Our target was a nuclear transport factor 2 family protein from Staphylococcus.

Target sequence: MPYISLLNSWKNHDIKTIENMLDDNVVIYYFNDLGEAQQLNKSTLLSMLKKRMQQVQTNERLQWNFEIIHRATLNDQNMIIFYTYSYENPDYFKTKKTLITMTFKNNGVNENHQIKTIYITPNVKDITE

Starting nanobody, numbered sequentially along the chain: QVQLVETGGGLVQPGGSLRLSCTASGFIFRHRVTTWYRQAPGKQRELVAVIFASDVFKNYTDSVRGRFTISRDNTKNMVYLQMNSLKPEDTAVYYCNVVNRKSWGQGTQVTVSS

A model of the two together, with the target as the first chain:
């Protein structure tokens, strides 16, 4: 499943594999702290991810966490919704997470260029039951 | 406890409109990814519409795009599905849900018939 390869590459800081999984015309929206949607291009997304990976790599208290919260098929695309976060020691365990929605379209050949859309909402606090 | 209740279904003629409502207790919809699914008799439940954590971003199955609109009113803590230009193939029980919740409500019946 392509989302498994994505998350493994993310956890292993394999930015090149992630880059190859993004469609050349991937549509990316980031929802900033002011509530405004900003469209990002592929290179900006990768630069932001690379910067965060460097921060996680240099701080032994941080590690990537991923929580898959939904999977669905919509218009022949697989949609996955997950939280990601990198906590220092447990003091931060219950803090805000980044919510990511991605869609994948199978190309019948490989995992390259399958990610078609990405929606990023930082600073989300999940309301658990 | 989290509960979701669907309302607003009914019998309507082709070309008509209905607005479905999703009411929540035990949580708020703001920043939750919320879905509408439907299930016609003898068919699997299918995703119809999704409103993402940003209220700006929405998506629809192609068969309803341009006719249905999902929305969220954070002041009333409600999610809606406005259904216009209804067709007989839209006949189904409609369910709302939030992502990460495995339970389903009773749904609301929509019947489009002349």

Every structure and binding effect here was computed, and none was measured.

The first mutant was N100F, in the binder's CDR3, and its predicted consequence was a loss of binding. The asparagine had rested against target I69. Phenylalanine might seem a natural partner for isoleucine, but the model could not place this mutant reliably, so crowding by the ring was only a guess.

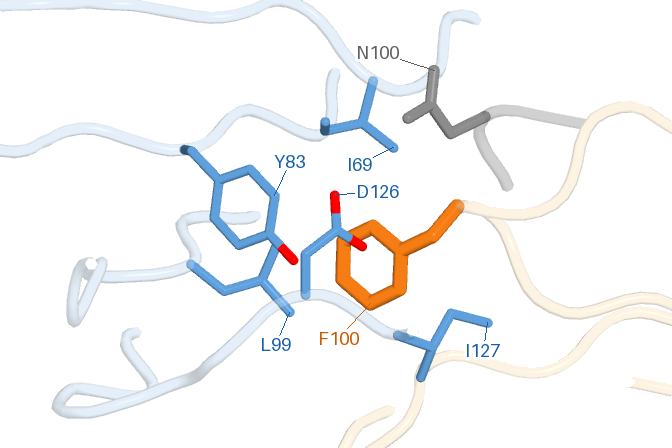
N100F near target I69, Y83 and I127, with the old side chain gray, the new one orange and target residues blue, as in all the close-ups. Each close-up shows one of several predicted models, with close polar atoms joined by dashes; the text counts only contacts that most of the models share.

According to the prediction, A53R+V99H bound worse than the starting design. Binder A53, in CDR2, had sat against target T121, and binder V99, in CDR3, against target I69 and H70. Both small nonpolar side chains became larger and polar, but with the resulting pose uncertain, neither mutation could be singled out.

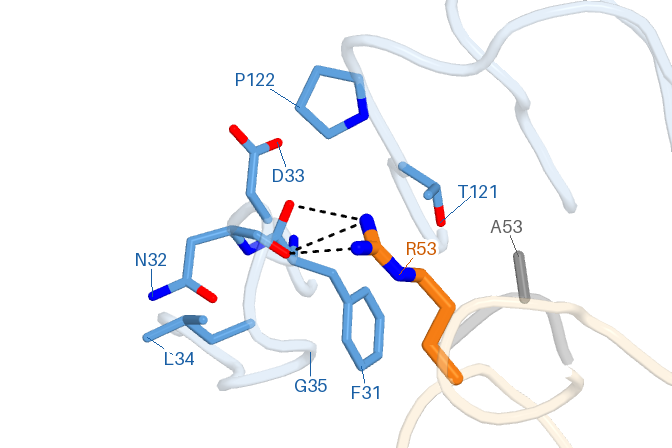
A53R beside target F31, T121 and P122.

Introduced into CDR2, S54D loosened binding in the model. The serine had lain against target F31, an aromatic ring that would offer little compensation for burying a negative charge. That explanation remained tentative, because no dependable binding geometry emerged.

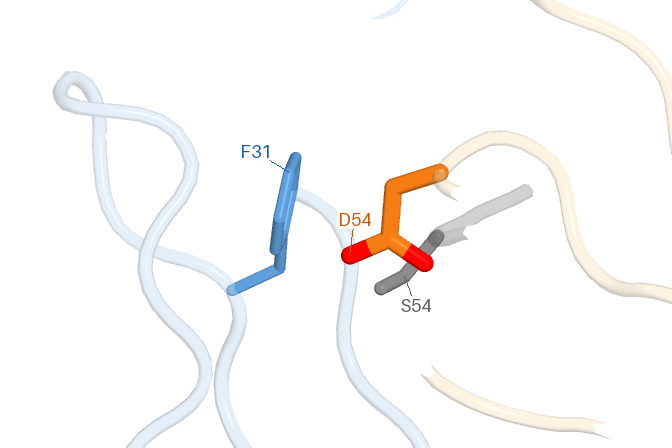
S54D beside target F31, with the mutant laid onto the earlier design's pose.

With V33I+R101S, the modelled complex seemed more tightly bound. In CDR1, the valine had only grazed target I81 and L99, whereas isoleucine, one carbon longer, nestled against both. In CDR3, the arginine's faint contact with target E129 gave way to an equally faint one between serine and target I127. Better hydrophobic filling was a plausible reason, although the mutations were never separated. Both were carried forward.

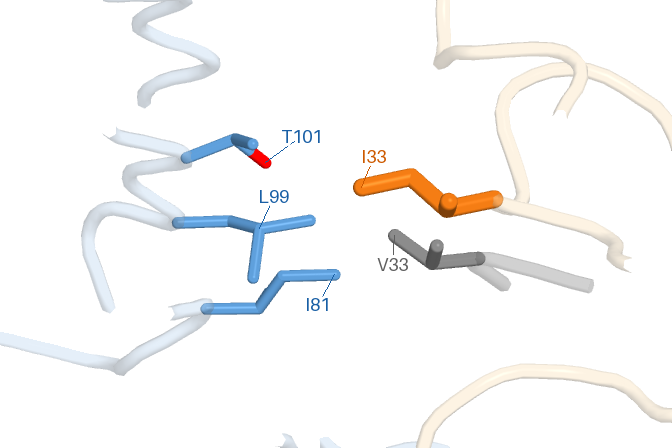
V33I among target I81, L99 and T101.

Our model estimated that F27Y+V98K diminished binding relative to the best design so far. Binder F27, in CDR1, had leaned on target I127, which binder V98, in CDR3, also brushed. A hydroxyl and a positive charge may have suited that greasy neighbor poorly, but the mutant had no trustworthy pose to show it.

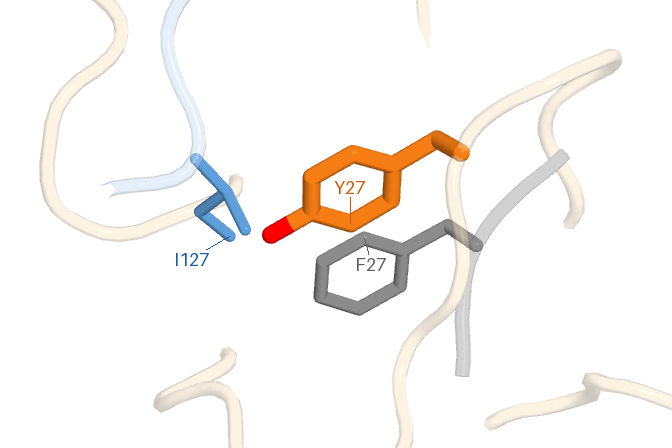
F27Y beside target I127.

For F52G, the computed result was a loss of binding. This CDR2 phenylalanine had covered target M79, T101 and Y119, all on strands. The model could not settle on an arrangement for the mutant, but removing the whole side chain presumably left that surface uncovered.

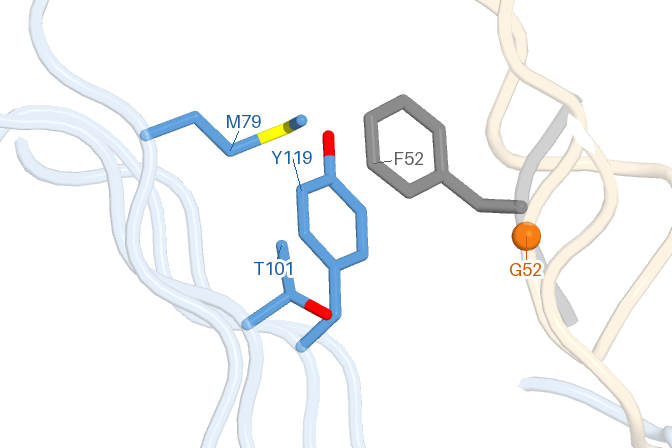
F52G opposite target M79, T101 and Y119.

The F52Y mutant was predicted to bind about as well as the best design so far. Tyrosine kept the contacts with target T101 and Y119, though not with M79, suggesting that the ring mattered more than that particular contact. With nothing gained, phenylalanine stayed.

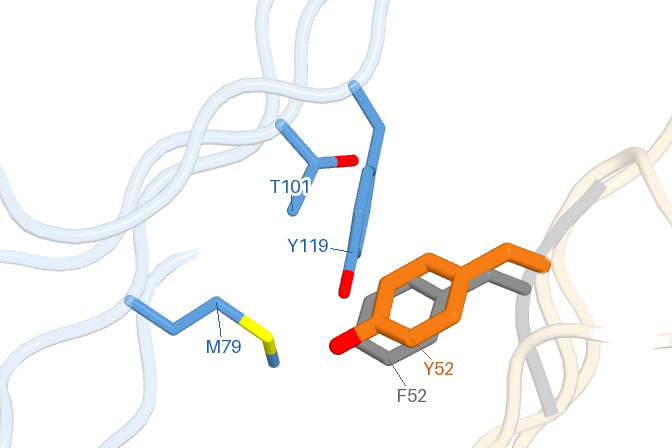
F52Y opposite target M79, T101 and Y119.

The pair I33F+V99L weakened predicted binding. At binder position 33, phenylalanine left target I81 and L99 and met T101 instead. At binder position 99, leucine kept target H70 and I81 but lost I69, and elsewhere binder F52 came away from target M79. Both replacements were hydrophobic, so shape was the likelier problem, though we could not divide the blame.

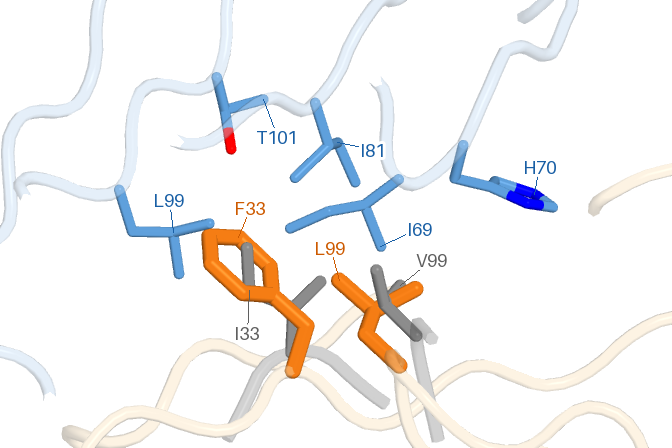
I33F+V99L among target I69, H70, I81, L99 and T101.

With N100G, the complex seemed more tightly bound in the model. In the best design so far, the asparagine had contacted target I69 and I127 and hydrogen-bonded to D126, while glycine merely skimmed the two isoleucines. The contacts therefore did not explain the gain. Perhaps glycine let CDR3 adopt a more comfortable backbone shape, which would also fit the earlier result with phenylalanine. N100G was carried forward.

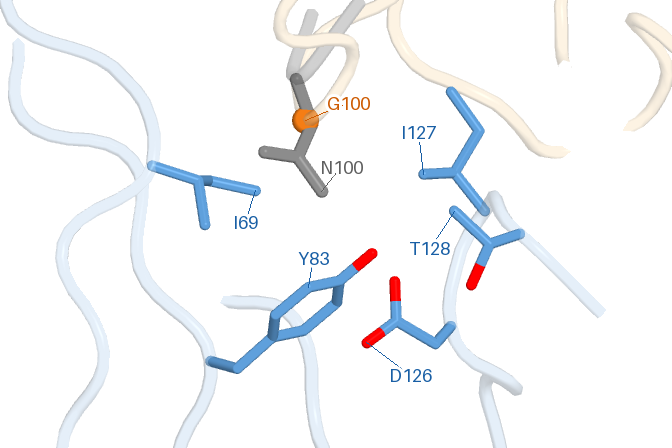
N100G near target I69, D126 and I127.

We estimated from the model that V99A diminished binding greatly. The binder's valine had fitted against target I69, H70 and I81, but alanine made only glancing contact with I69, I81 and Y83. Removing just two methyl groups apparently left an important hydrophobic site underfilled.

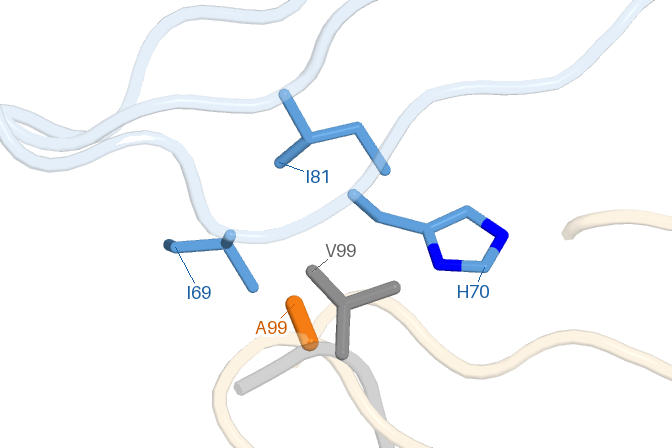
V99A facing target I69, H70 and I81.

Next came G100P, with a predicted loss of binding. Proline traded glycine's light contacts for one with target Y83. Meanwhile, binder A53 lost target T121, binder F57 lost target Y119, and binder V99 lost target H70. Proline restricts the backbone, and these scattered losses suggested that a stiffer CDR3 had shifted the whole nanobody.

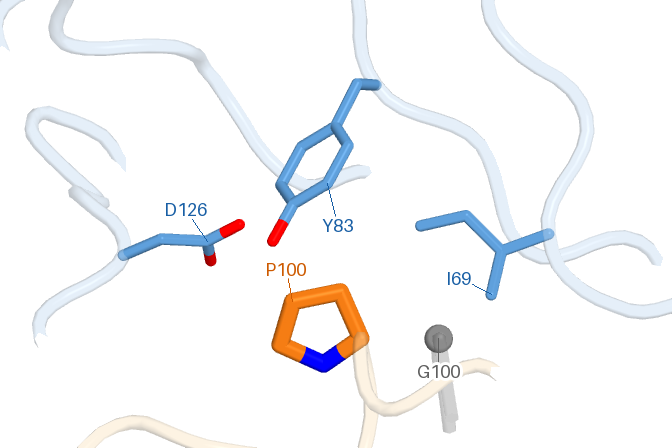
G100P near target I69, Y83 and D126.

According to the prediction, F52I+V98F bound far worse than the best design so far. Isoleucine still reached target T101 and Y119 but not M79, while the new phenylalanine lost valine's hold on target I127 and found no lasting partner. Binder F27 also left I127, binder A53 left target T121, and binder R32 lost its hydrogen bond to the target K125 backbone, although binder V56 gained target Y29. Since F52Y had given up M79 without cost, that contact alone was an unlikely explanation, and either mutation could have caused the wider disruption.

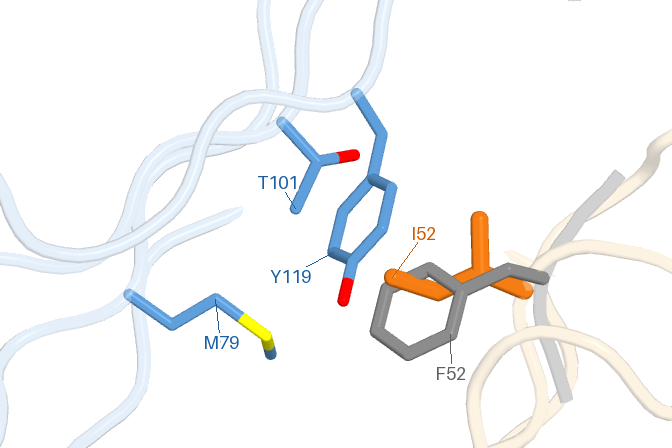
F52I opposite target M79, T101 and Y119.

Together, F57Y+S101N sharply loosened the computed binding. Binder F57, in CDR2, had been cradled by target Y29, F31, A37 and Y119, and tyrosine retained only Y119. Asparagine, like serine before it, just brushed target I127. Binder Y37, F52 and A53 lost target H70, M79 and T121, respectively. A new hydrogen bond from binder R32 to target Y83 and a contact between binder V56 and target Y29 evidently did not compensate.

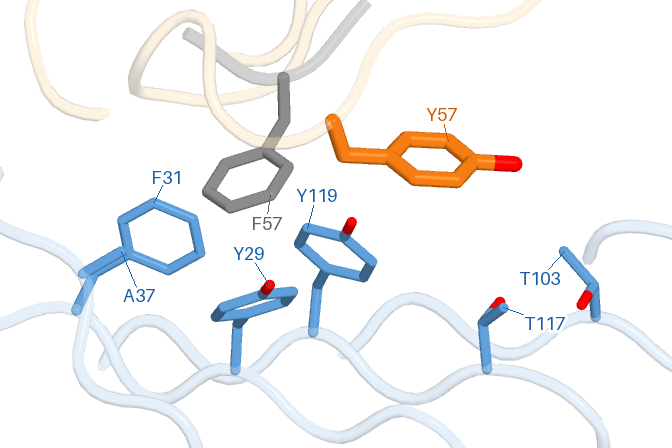
F57Y, from the double mutant, among target Y29, F31, A37 and Y119.

With F57Y alone, the modelled complex seemed more loosely bound than the best design so far. This time tyrosine kept target Y29, F31 and A37 but lost Y119, and binder F27 slipped off target I127. In both mutants, then, the added hydroxyl appeared to keep the ring from engaging the full cluster. The milder loss here implied that S101N had added to the damage, though its own contacts did not show how.

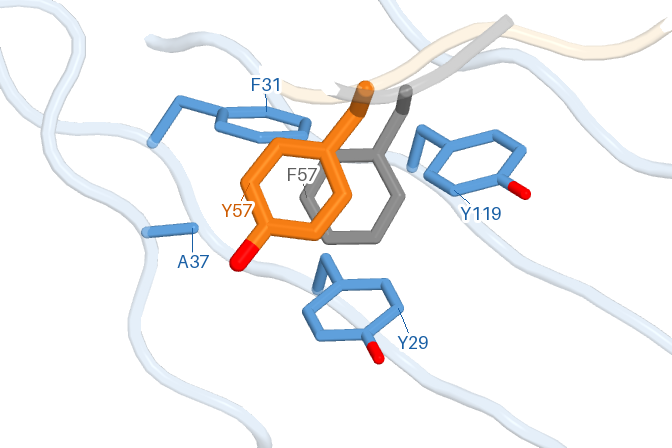
F57Y on its own among target Y29, F31, A37 and Y119.

Our model estimated that R32D, in CDR1, reduced binding severely. The arginine had hydrogen-bonded to the backbone of target K125 and lain along I127. Aspartate is much shorter and cannot donate a hydrogen bond to a backbone carbonyl, and it kept only a slight touch on I127. Binder F27 and A53 also lost target I127 and T121. Reversing the charge near target D126 may have contributed as well.

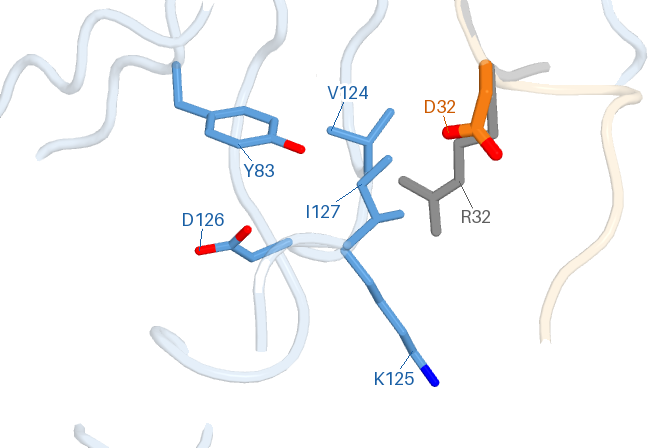
R32D beside target K125, D126 and I127.

For H31R, also in CDR1, the predicted consequence was a gain in binding. The histidine had hydrogen-bonded to the backbone of target D33 and touched L34. Arginine instead hydrogen-bonded to the backbones of target F31, N32 and P122, and lay against D33 in a salt bridge. Binder R30 picked up a hydrogen bond to the D33 backbone. Arginine's reach, positive charge and multiple donors seemed well matched to this acidic loop and the nearby backbone. We kept the mutation.

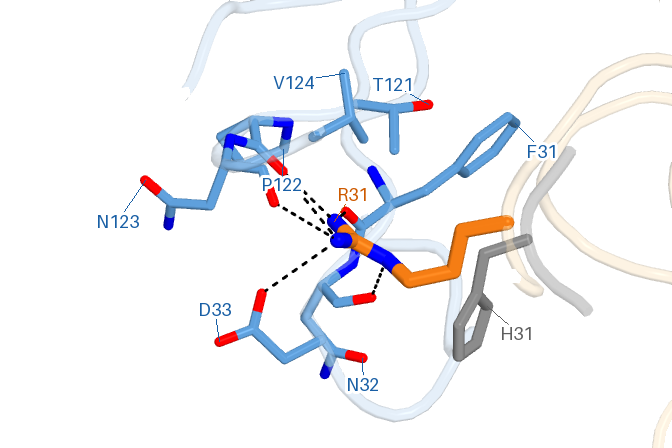
H31R among target F31, N32, D33 and P122.

The best design overall thus carried H31R+V33I+N100G+R101S, and it was predicted to bind far better than the start, with a confidently modelled interface.

Final sequence: QVQLVETGGGLVQPGGSLRLSCTASGFIFRRRITTWYRQAPGKQRELVAVIFASDVFKNYTDSVRGRFTISRDNTKNMVYLQMNSLKPEDTAVYYCNVVGSKSWGQGTQVTVSS

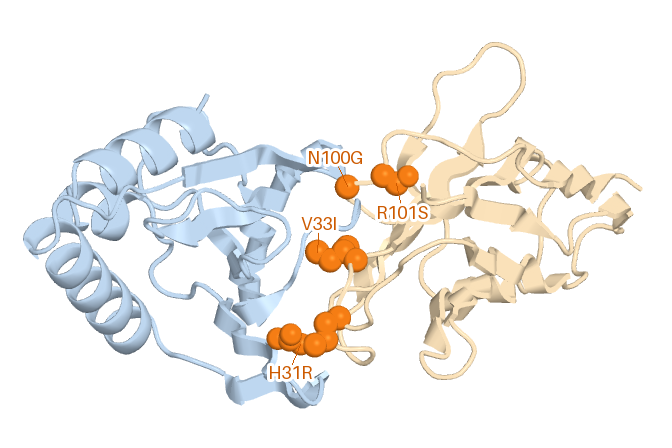
The whole final complex, with the target pale blue, the binder pale orange and the side chains that differ from the start shown as orange spheres.

So what did this target want from a binder? The predictions favored closely fitted nonpolar side chains over its strands: phenylalanine at binder position 57 for target Y29, F31, A37 and Y119, and phenylalanine or tyrosine at binder position 52 for target T101 and Y119. They favored valine at binder position 99 for target I69, H70 and I81, and, on evidence from paired mutations, isoleucine at binder position 33 for target I81 and L99.

Along the target's loops, they favored arginine at binder positions 31 and 32, bonding to exposed backbone and, from position 31, pairing with target D33. Binder position 100 did best as glycine. Binder A53 and S54 stayed small beside target F31, and binder V98 stayed against target I127. Framework contacts, from binder Y37 to target H70, L47 to target L74, and Y60 and D62 to target N75, were present at both start and finish but were never tested.

The predictions argued against aspartate at binder positions 32 and 54, loss of side-chain bulk at 52 or 99, a hydroxyl on the ring at 57, and phenylalanine or proline at 100. Larger residues at binder positions 27, 53, 98 and 99 also fared poorly, though only ever as part of a pair.